The target is a secretion system C-terminal sorting domain-containing protein from the Bacteroidota/Chlorobiota group, and the sequence shown may be one domain of it. The binder, a 126-residue nanobody, starts out facing a site made of β-strands and the loop near the target's N-terminus.

Target sequence: MISSKHRNNQPEIPEKFSLKQNYPNPFNPITLIQFDIPKSGMVKLYIFDVTGRMIDVLVNEELSVGTYEYSFNAGELPSGVYFYKLESDGQKITKKMVLNK

Starting nanobody: QVQLQESGGGLVQAGGSLRLSCAASGGTSRIVVMAWFRQAPGKAREFAAGIDWRDGSTDYEDSVKGRFTISRDNAKNTMYLQMNSLKPEDTAVYYCAAAIYFNRDTRYREDNYQYWGKGTQVTVSS

Predicted structure:
């Protein structure tokens, strides 16, 4: 008996909650943010400036398990250091990115 | 909000060609992937073709591979679907879809796409 391999359009489950360093970094003005969601639920992704002021909310949505890509365009923001923060399932990770126009 | 508008649908004889367009507006720099889905009468809406908006890599459903070509013009924020060697089974409403956050393991699922056009009818007569 020869088993048939059909494409299985199902997410791979990441081992852990993670937030990757944006690429490119420094960036101008577009960068890719990649993150892993190991448990379905509400996901929030924020941008903050160096003073801790929230600049933008990029993701605020119920997401299933998986690895996600988000393209951030900082077009109107001035050059400088920004932070992006991922929150889900009571966990938080913050990383720094550098906009160099 | 991303807004999508399809055009280029119509009636064509089997063996013919059509070119669909999808114009994107509103926050288009955040688009990661764009895709064409199609819904034949009485069937579920299904993935036909997709294009990575950053690196231009493409993916096709098996039944259209070699006959359909997806492409993009980033200056116009427009995606195209060149459909050649059309068959009656290609008759469907074709929908443009865009993802601003995208799981590559589930690229063919509708719920991976956050913005949709209203669709354009393609009818292929024998």
């Amino acid at each position: 008996m020869i088993s048939s391999k059909h494409r299985n359009n199902q997410p791979e489950i990441p081992e852990k909650f993670s937030l990757k360093q944006n690429y490119p970094n420094p960036f101008n003005p577009i960068t890719l943010i990649q993150f892993d969601i190991p448990k379905s639920g509400m996901v929030k992704l924020y941008i903050f400036d160096v003073t801790g002021r929230m600049i933008d909310v990029l993701v605020n949505e119920e997401l299933s398990v998986g690895t996600y890509e988000y393209s951030f365009n900082a077009g109107e923001l001035p050059s400088g250091v920004y932070f992006y923060k991922l929150e889900s399932d009571g966990q938080k990770i913050t990383k720094k990115m550098v906009l160099n126009k | 909000q991303v807004q999508l508008q399809e055009s280029g649908g119509g009636l064509v004889q089997a063996g013919g060609s059509l070119r669909l367009s999808c114009a994107a507006s509103g926050g288009t720099s955040r688009i990661v992937v764009m895709a064409w889905f199609r819904q034949a009468p009485g069937k579920a809406r299904e993935f036909a073709a997709g294009i990575d908006w950053r690196d231009g890599s493409t993916d096709y459903e098996d039944s259209v591979k070699g006959r359909f070509t997806i492409s993009r013009d980033n200056a116009k924020n427009t995606m195209y679907l060149q459909m050649n060697s059309l068959k009656p089974e290609d008759t469907a409403v074709y929908y443009c879809a865009a993802a601003i956050y995208f799981n590559r393991d589930t690229r063919y699922r509708e719920d991976n796409y956050q913005y949709w056009g209203k669709g354009t009818q393609v009818t292929v007569s024998s």

All structures and binding effects described here are computed, not measured. Residues are numbered sequentially along each chain, without an antibody numbering scheme. Substitutions are always in the binder, and each round modifies the running best, initially the starting design.

## Round 1: R54K/I100E

The R54K/I100E variant is predicted to bind more weakly than the running best. In the starting design, R54 of CDR2 rests against target L32, and I100 of CDR3 against target Y70. The variant has no reliable pose, so its contacts cannot be read. Glutamate is plausibly a poor replacement for a hydrophobic side chain beside an aromatic ring, but either substitution could be responsible.

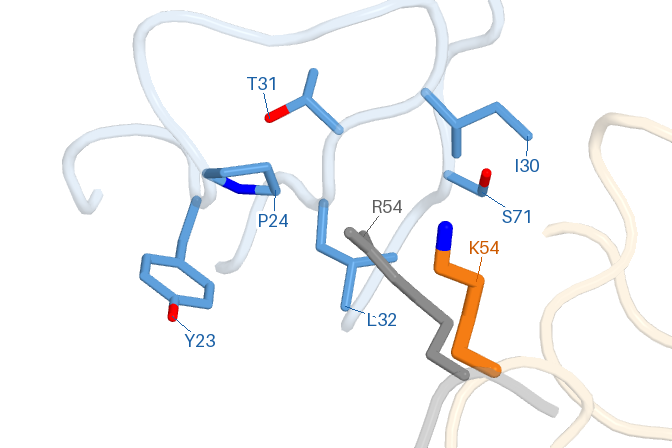
R54K near target I30, L32 and S71, with the old side chain in gray, the new one in orange and target residues in blue. Here and below, any dashes link polar atoms that lie close in one sampled model; the text counts only contacts that most of the models share.

## Round 2: F102V/R109L

Introducing F102V/R109L brings a predicted decline in binding. Within CDR3, F102 forms a backbone-to-backbone hydrogen bond with target E69, while R109 only grazes target N9. Valine retains the backbone groups for that bond, yet no dependable complex emerges. A change in loop shape is possible, though the contacts do not identify the cause.

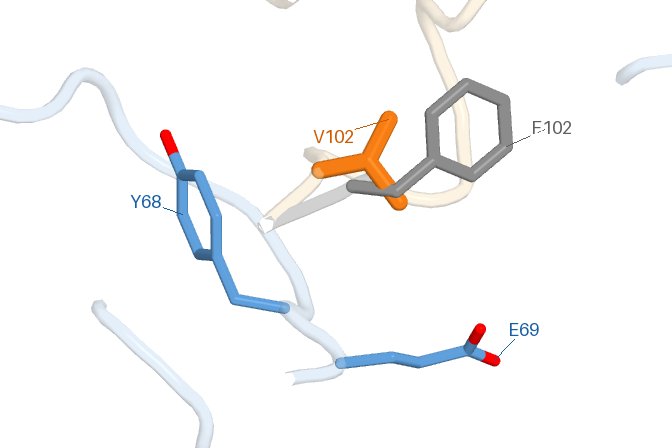
F102V beside target Y68 and E69.

## Round 3: Y108D

For Y108D, the computed verdict is a loss. The CDR3 tyrosine hydrogen-bonds to target R7 and lies against R7 and N9. Aspartate could in principle pair with the arginine, but the variant's placement is uncertain. Its short side chain probably cannot replace the reach and flat surface of the ring.

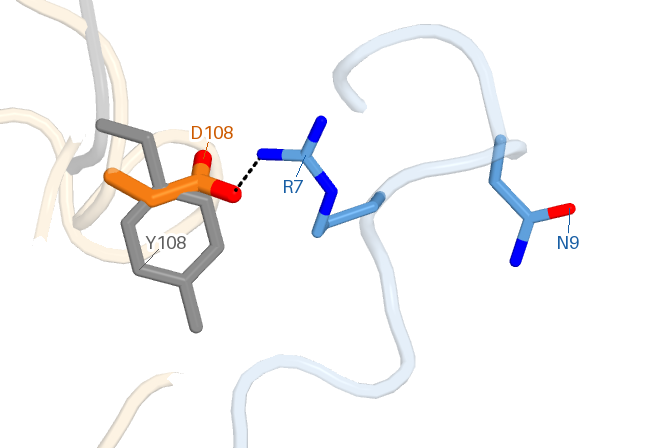
Y108D with target R7 and N9.

## Round 4: R54E

Incorporating R54E is expected to reduce affinity. The arginine's contact with target L32 is lost from view, since the variant cannot be positioned with confidence. Arginine has a long, partly hydrocarbon side chain that can cover a leucine. The shorter glutamate may do this less well, and it also reverses the charge.

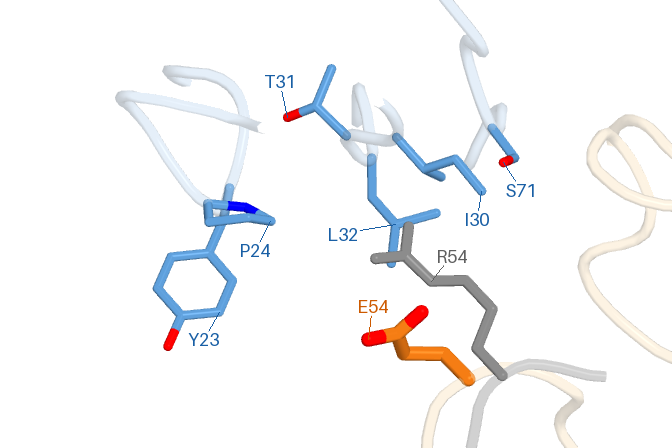
R54E near target I30, L32 and S71.

## Round 5: V32H

Comparing V32H with the running best, the predicted advantage goes to the variant. Binder V32, in CDR1, scarcely reaches target E69 and S71. Histidine is larger and can donate a hydrogen bond, and it both packs against E69 and bonds to it. This apparently outweighs the loss of a hydrogen bond from binder R30 to target Y70. V32H is carried forward.

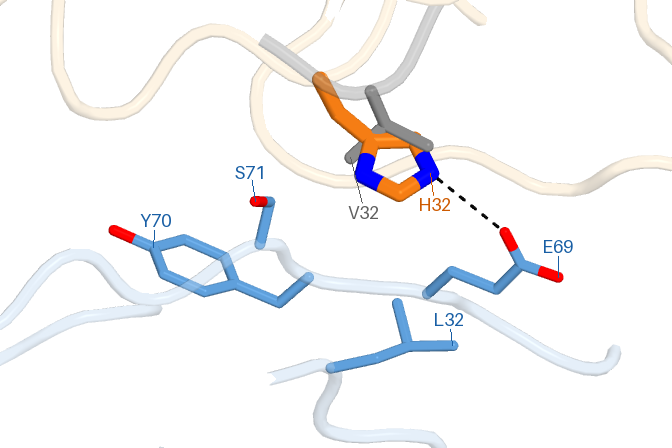
V32H with target L32, E69, Y70 and S71.

## Round 6: D105N

The binder bearing D105N is modelled to engage the target more tightly than the running best does. D105, in CDR3, lies against target P11 and E12 and hydrogen-bonds to the backbones of Q10 and E12. Asparagine is similar in size but neutral, and its amide can donate hydrogen bonds as well as accept them. The pose shifts, and N105 bonds to the target backbone at P11, E12 and T67 while contacting I13 and G66.

Neighboring binder residues also gain hydrogen bonds: N103 to target Y68 and the V65 backbone, and R104 to the T67 backbone. In exchange, binder T106 leaves target P11 and binder Y108 leaves target N9. Removing a negative charge beside the acidic E12 probably helps the loop settle. D105N joins V32H in the running best.

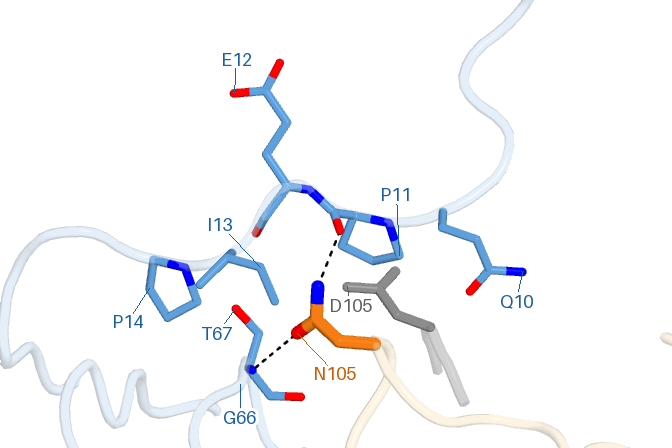
D105N among target P11, E12, I13, G66 and T67.

## Round 7: R30S/Y101F

The R30S/Y101F variant is predicted to bind far more weakly than the running best. R30, in CDR1, only brushes target Y70 and S71, while Y101, in CDR3, packs against target V59, E61, L63 and Y68. The pair removes a long charged side chain and a hydroxyl group, leaving no trustworthy pose. This round cannot separate the two effects.

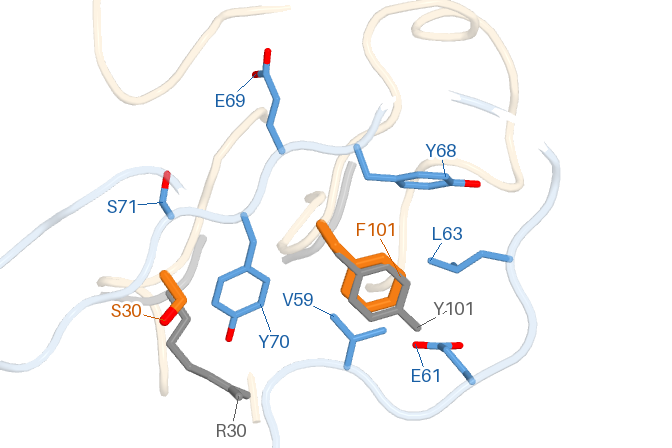
R30S/Y101F with target V59, E61, L63, Y68, Y70 and S71.

## Round 8: R30Y/R54G

Introducing R30Y/R54G produces a large predicted decline, again without a well-defined complex. Glycine removes the CDR2 side chain that lies against target L32 and S71, and tyrosine puts a bulky ring where R30 lightly meets target Y70 and S71. Lost packing, poor fit or both could contribute.

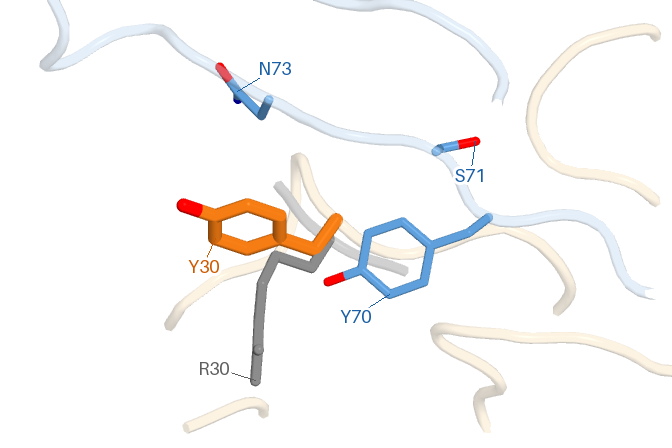
R30Y near target Y70, S71 and N73.

## Round 9: R30S

For R30S alone, the computed verdict is a loss. Serine makes only glancing contact with target S71 and N73, and binder Y101 trades its packing on target Y68 for Y70. The arginine thus seems to matter more than its light contacts suggest, perhaps by helping to position the binder. The drop is smaller than in round 7, so Y101F appears to add to the penalty in that particular combination.

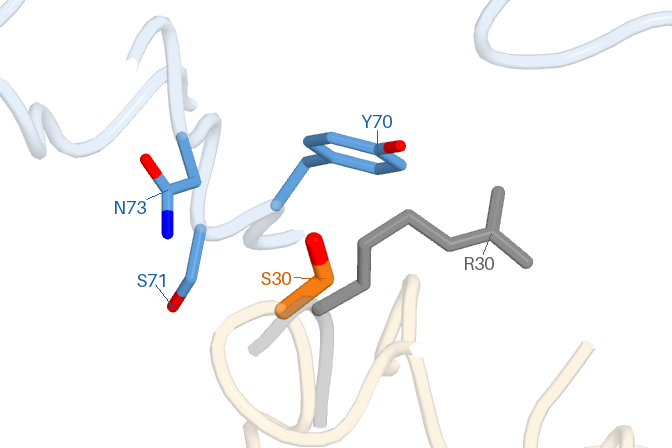
R30S near target Y70, S71 and N73.

## Round 10: F102R

Incorporating F102R is expected to reduce affinity sharply. An arginine near target E69 might seem attractive, but F102 binds that residue through its backbone, and the variant yields no reliable pose. Together with round 2, this suggests that the phenyl ring helps hold CDR3 in shape for backbone pairing, although the contacts do not show how.

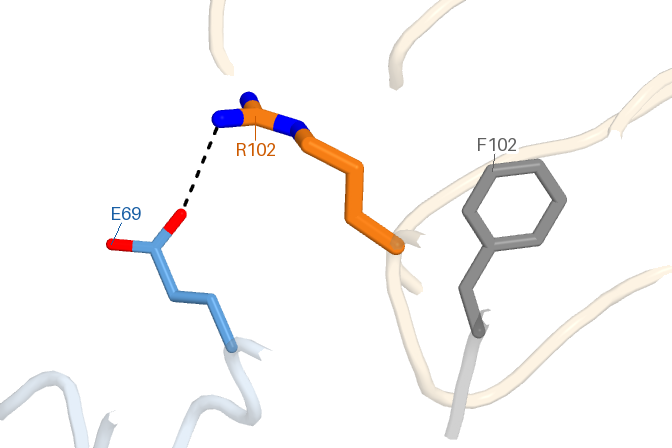
F102R beside target E69.

## Round 11: R104H

Between R104H and the running best, the predicted advantage lies heavily with the running best. R104, in CDR3, packs against target E69, forms a salt bridge with it and pairs its backbone with target T67. Histidine is shorter and mostly uncharged at neutral pH, so it is unlikely to sustain the salt bridge. The variant cannot be placed reliably.

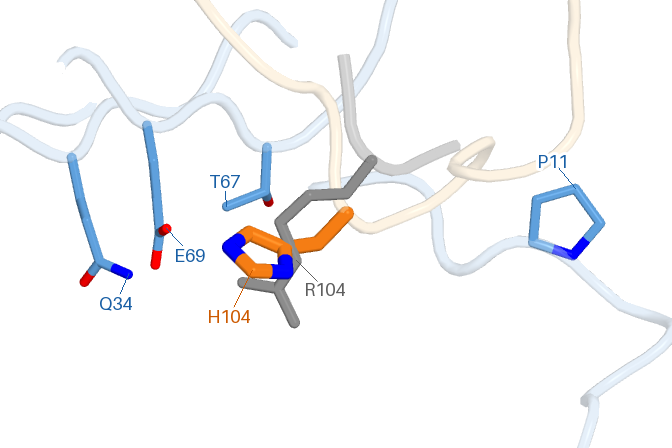
R104H with target P11, Q34, T67 and E69.

## Round 12: R30Y

The binder bearing R30Y is modelled to engage the target much less tightly than the running best does. Tyrosine replaces the arginine's light contacts at target Y70 and S71 with a hydrogen bond to target D56. The pose shifts, and binder Y101 loses its packing on target Y68. A new bond is evidently no guarantee of improvement when the rest of the interface moves. R30Y alone could account for the decline in round 8, leaving the effect of R54G unknown.

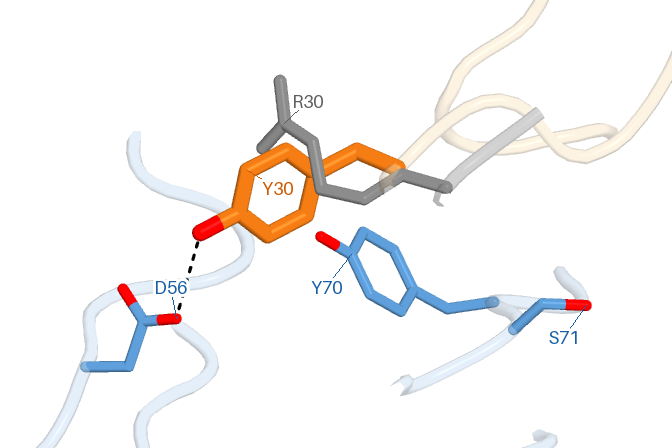
R30Y with target D56, Y70 and S71.

## Round 13: S29Q/Y108L

The S29Q/Y108L variant is predicted to show far weaker binding than the running best. In CDR1, S29 sits against target N73, which the longer glutamine hardly touches. At CDR3 position 108, neither tyrosine nor leucine holds a steady target contact in this comparison. The pose shifts, but these modest local changes do not explain so large a decline.

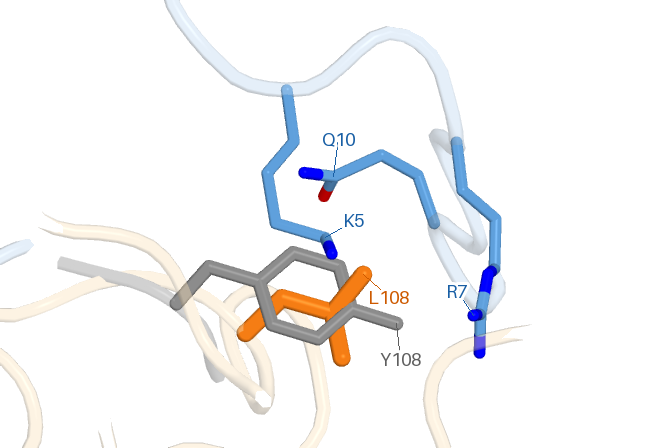
Y108L near target K5, R7 and Q10.

## Round 14: H32V/Y101F

Introducing H32V/Y101F gives a large predicted improvement in binding. Restoring valine at binder position 32 gives up hydrogen bonds to target E69 and S71 but keeps the packing on E69. F101 retains the tyrosine's contacts with target V59, L63 and Y68, leaves E61, and adds F35 and Y70. A ring without a hydroxyl plausibly suits this hydrophobic cluster.

Binder R30 now lies against target I30 and hydrogen-bonds with S71, including its backbone, while binder I100 loses its packing on target Y70. Neither substitution can take sole credit, and the contrast with round 7 suggests that F101 depends on the CDR1 residues accompanying it. Both are carried forward, alongside D105N.

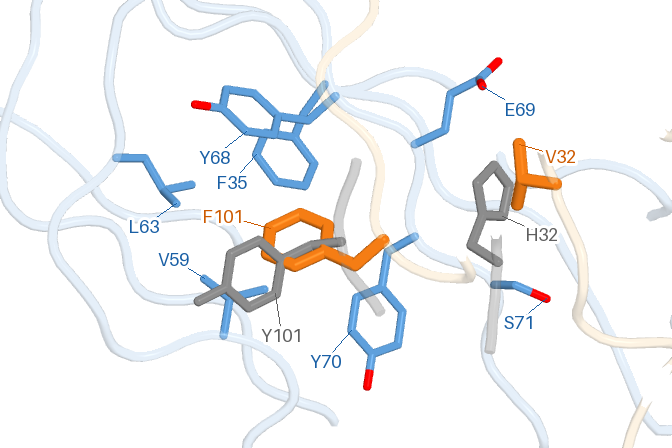
H32V/Y101F with target F35, V59, L63, Y68, E69, Y70 and S71.

## Round 15: S29A

For S29A, the computed verdict is neutral. Serine and alanine both just skim target I30 and S71, so the hydroxyl appears to contribute little in this pose. The running best keeps S29.

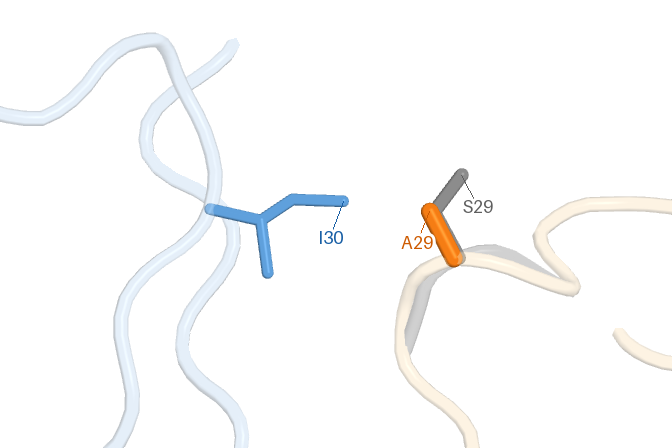
S29A near target I30.

## Round 16: S29A/V32H

Incorporating S29A/V32H is expected to reduce affinity greatly. Histidine keeps the valine's packing on target E69 and regains hydrogen bonds to E69 and S71, but the pose shifts and A29 has no steady contact. Binder R30 exchanges its hold on target I30 and S71 for a hydrogen bond to Y70. Binder R54 and I100 gain packing on target S71 and Y70, respectively.

Since S29A alone is neutral, histidine is the likelier cause. It helps in round 5, with Y101 and D105 present, but seems to disturb the arrangement adopted with F101 and N105.

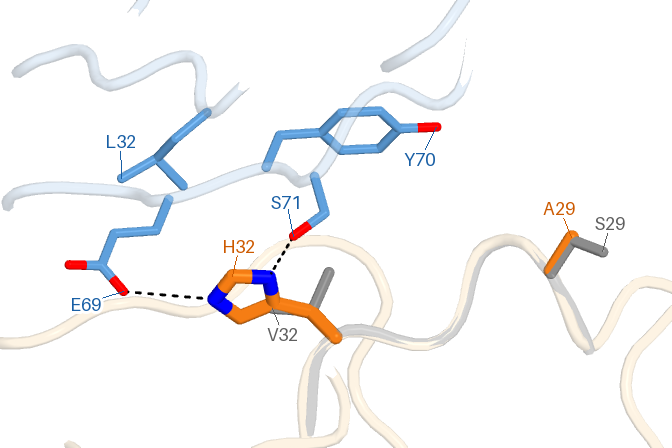
S29A/V32H with target L32, E69, Y70 and S71, the old binder laid onto the new pose.

## Round 17: N103Y

Comparing N103Y with the running best, the predicted advantage goes strongly to the running best. N103, in CDR3, packs against target Y68 and hydrogen-bonds to both Y68 and the V65 backbone. The much larger tyrosine probably cannot reproduce the amide's bonding geometry, and no convincing pose results.

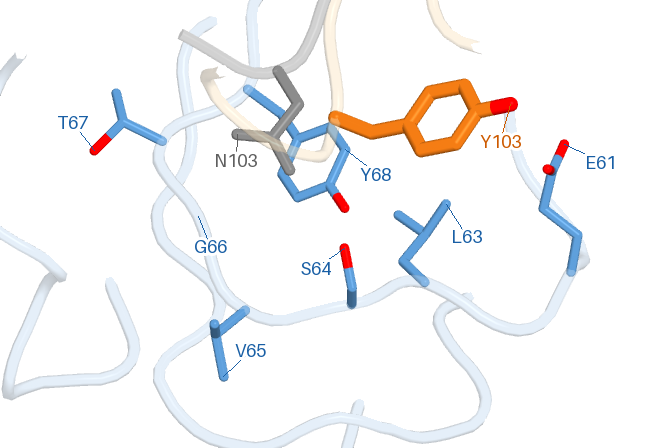
N103Y with target V65, G66, T67 and Y68, the variant laid onto the earlier design's pose.

## What the target wants from a binder

The best design overall comes from round 14 and differs from the start only by Y101F/D105N. It is predicted to bind far better, with a confidently modelled interface.

Final nanobody: QVQLQESGGGLVQAGGSLRLSCAASGGTSRIVVMAWFRQAPGKAREFAAGIDWRDGSTDYEDSVKGRFTISRDNAKNTMYLQMNSLKPEDTAVYYCAAAIFFNRNTRYREDNYQYWGKGTQVTVSS

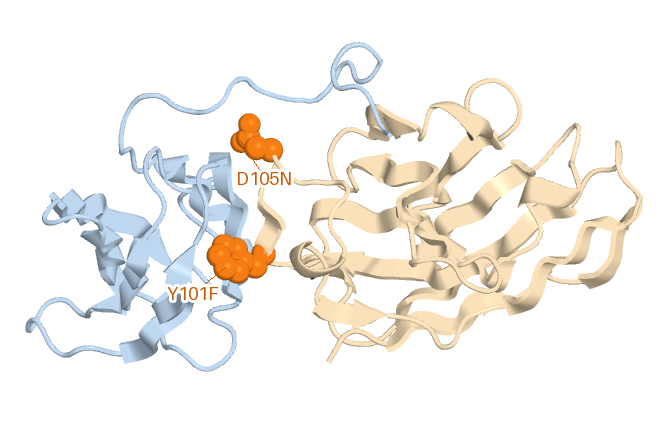
The final complex, with the target in pale blue, the binder in pale orange and the side chains that differ from the start as orange spheres.

The predictions favor a CDR3 that runs along the target's strand, with binder I100, F102 and R104 pairing backbone to backbone with target S71, E69 and T67. Along this stretch they favor phenylalanine at 101 for the cluster of target F35, V59, L63, Y68 and Y70, and a retained phenylalanine at 102. Small neutral amides at 103 and 105 suit the target's exposed backbone, and arginine at 104 supplies the salt bridge to target E69.

In CDR1, the preferred partners for F101 and N105 are arginine at 30, against target I30, S71 and N73, and a compact valine at 32. Position 29 accepts serine or alanine. Binder Y108 and D59 engage target R7, the latter through a salt bridge that no substitution tests.

The predictions argue against serine or tyrosine at 30, tyrosine at 103, arginine at 102, histidine at 104, and acidic residues at 54, 105 or 108. Histidine at 32 is disfavored once F101 and N105 are in place, even though it adds hydrogen bonds, so each side chain is best judged together with its neighbors.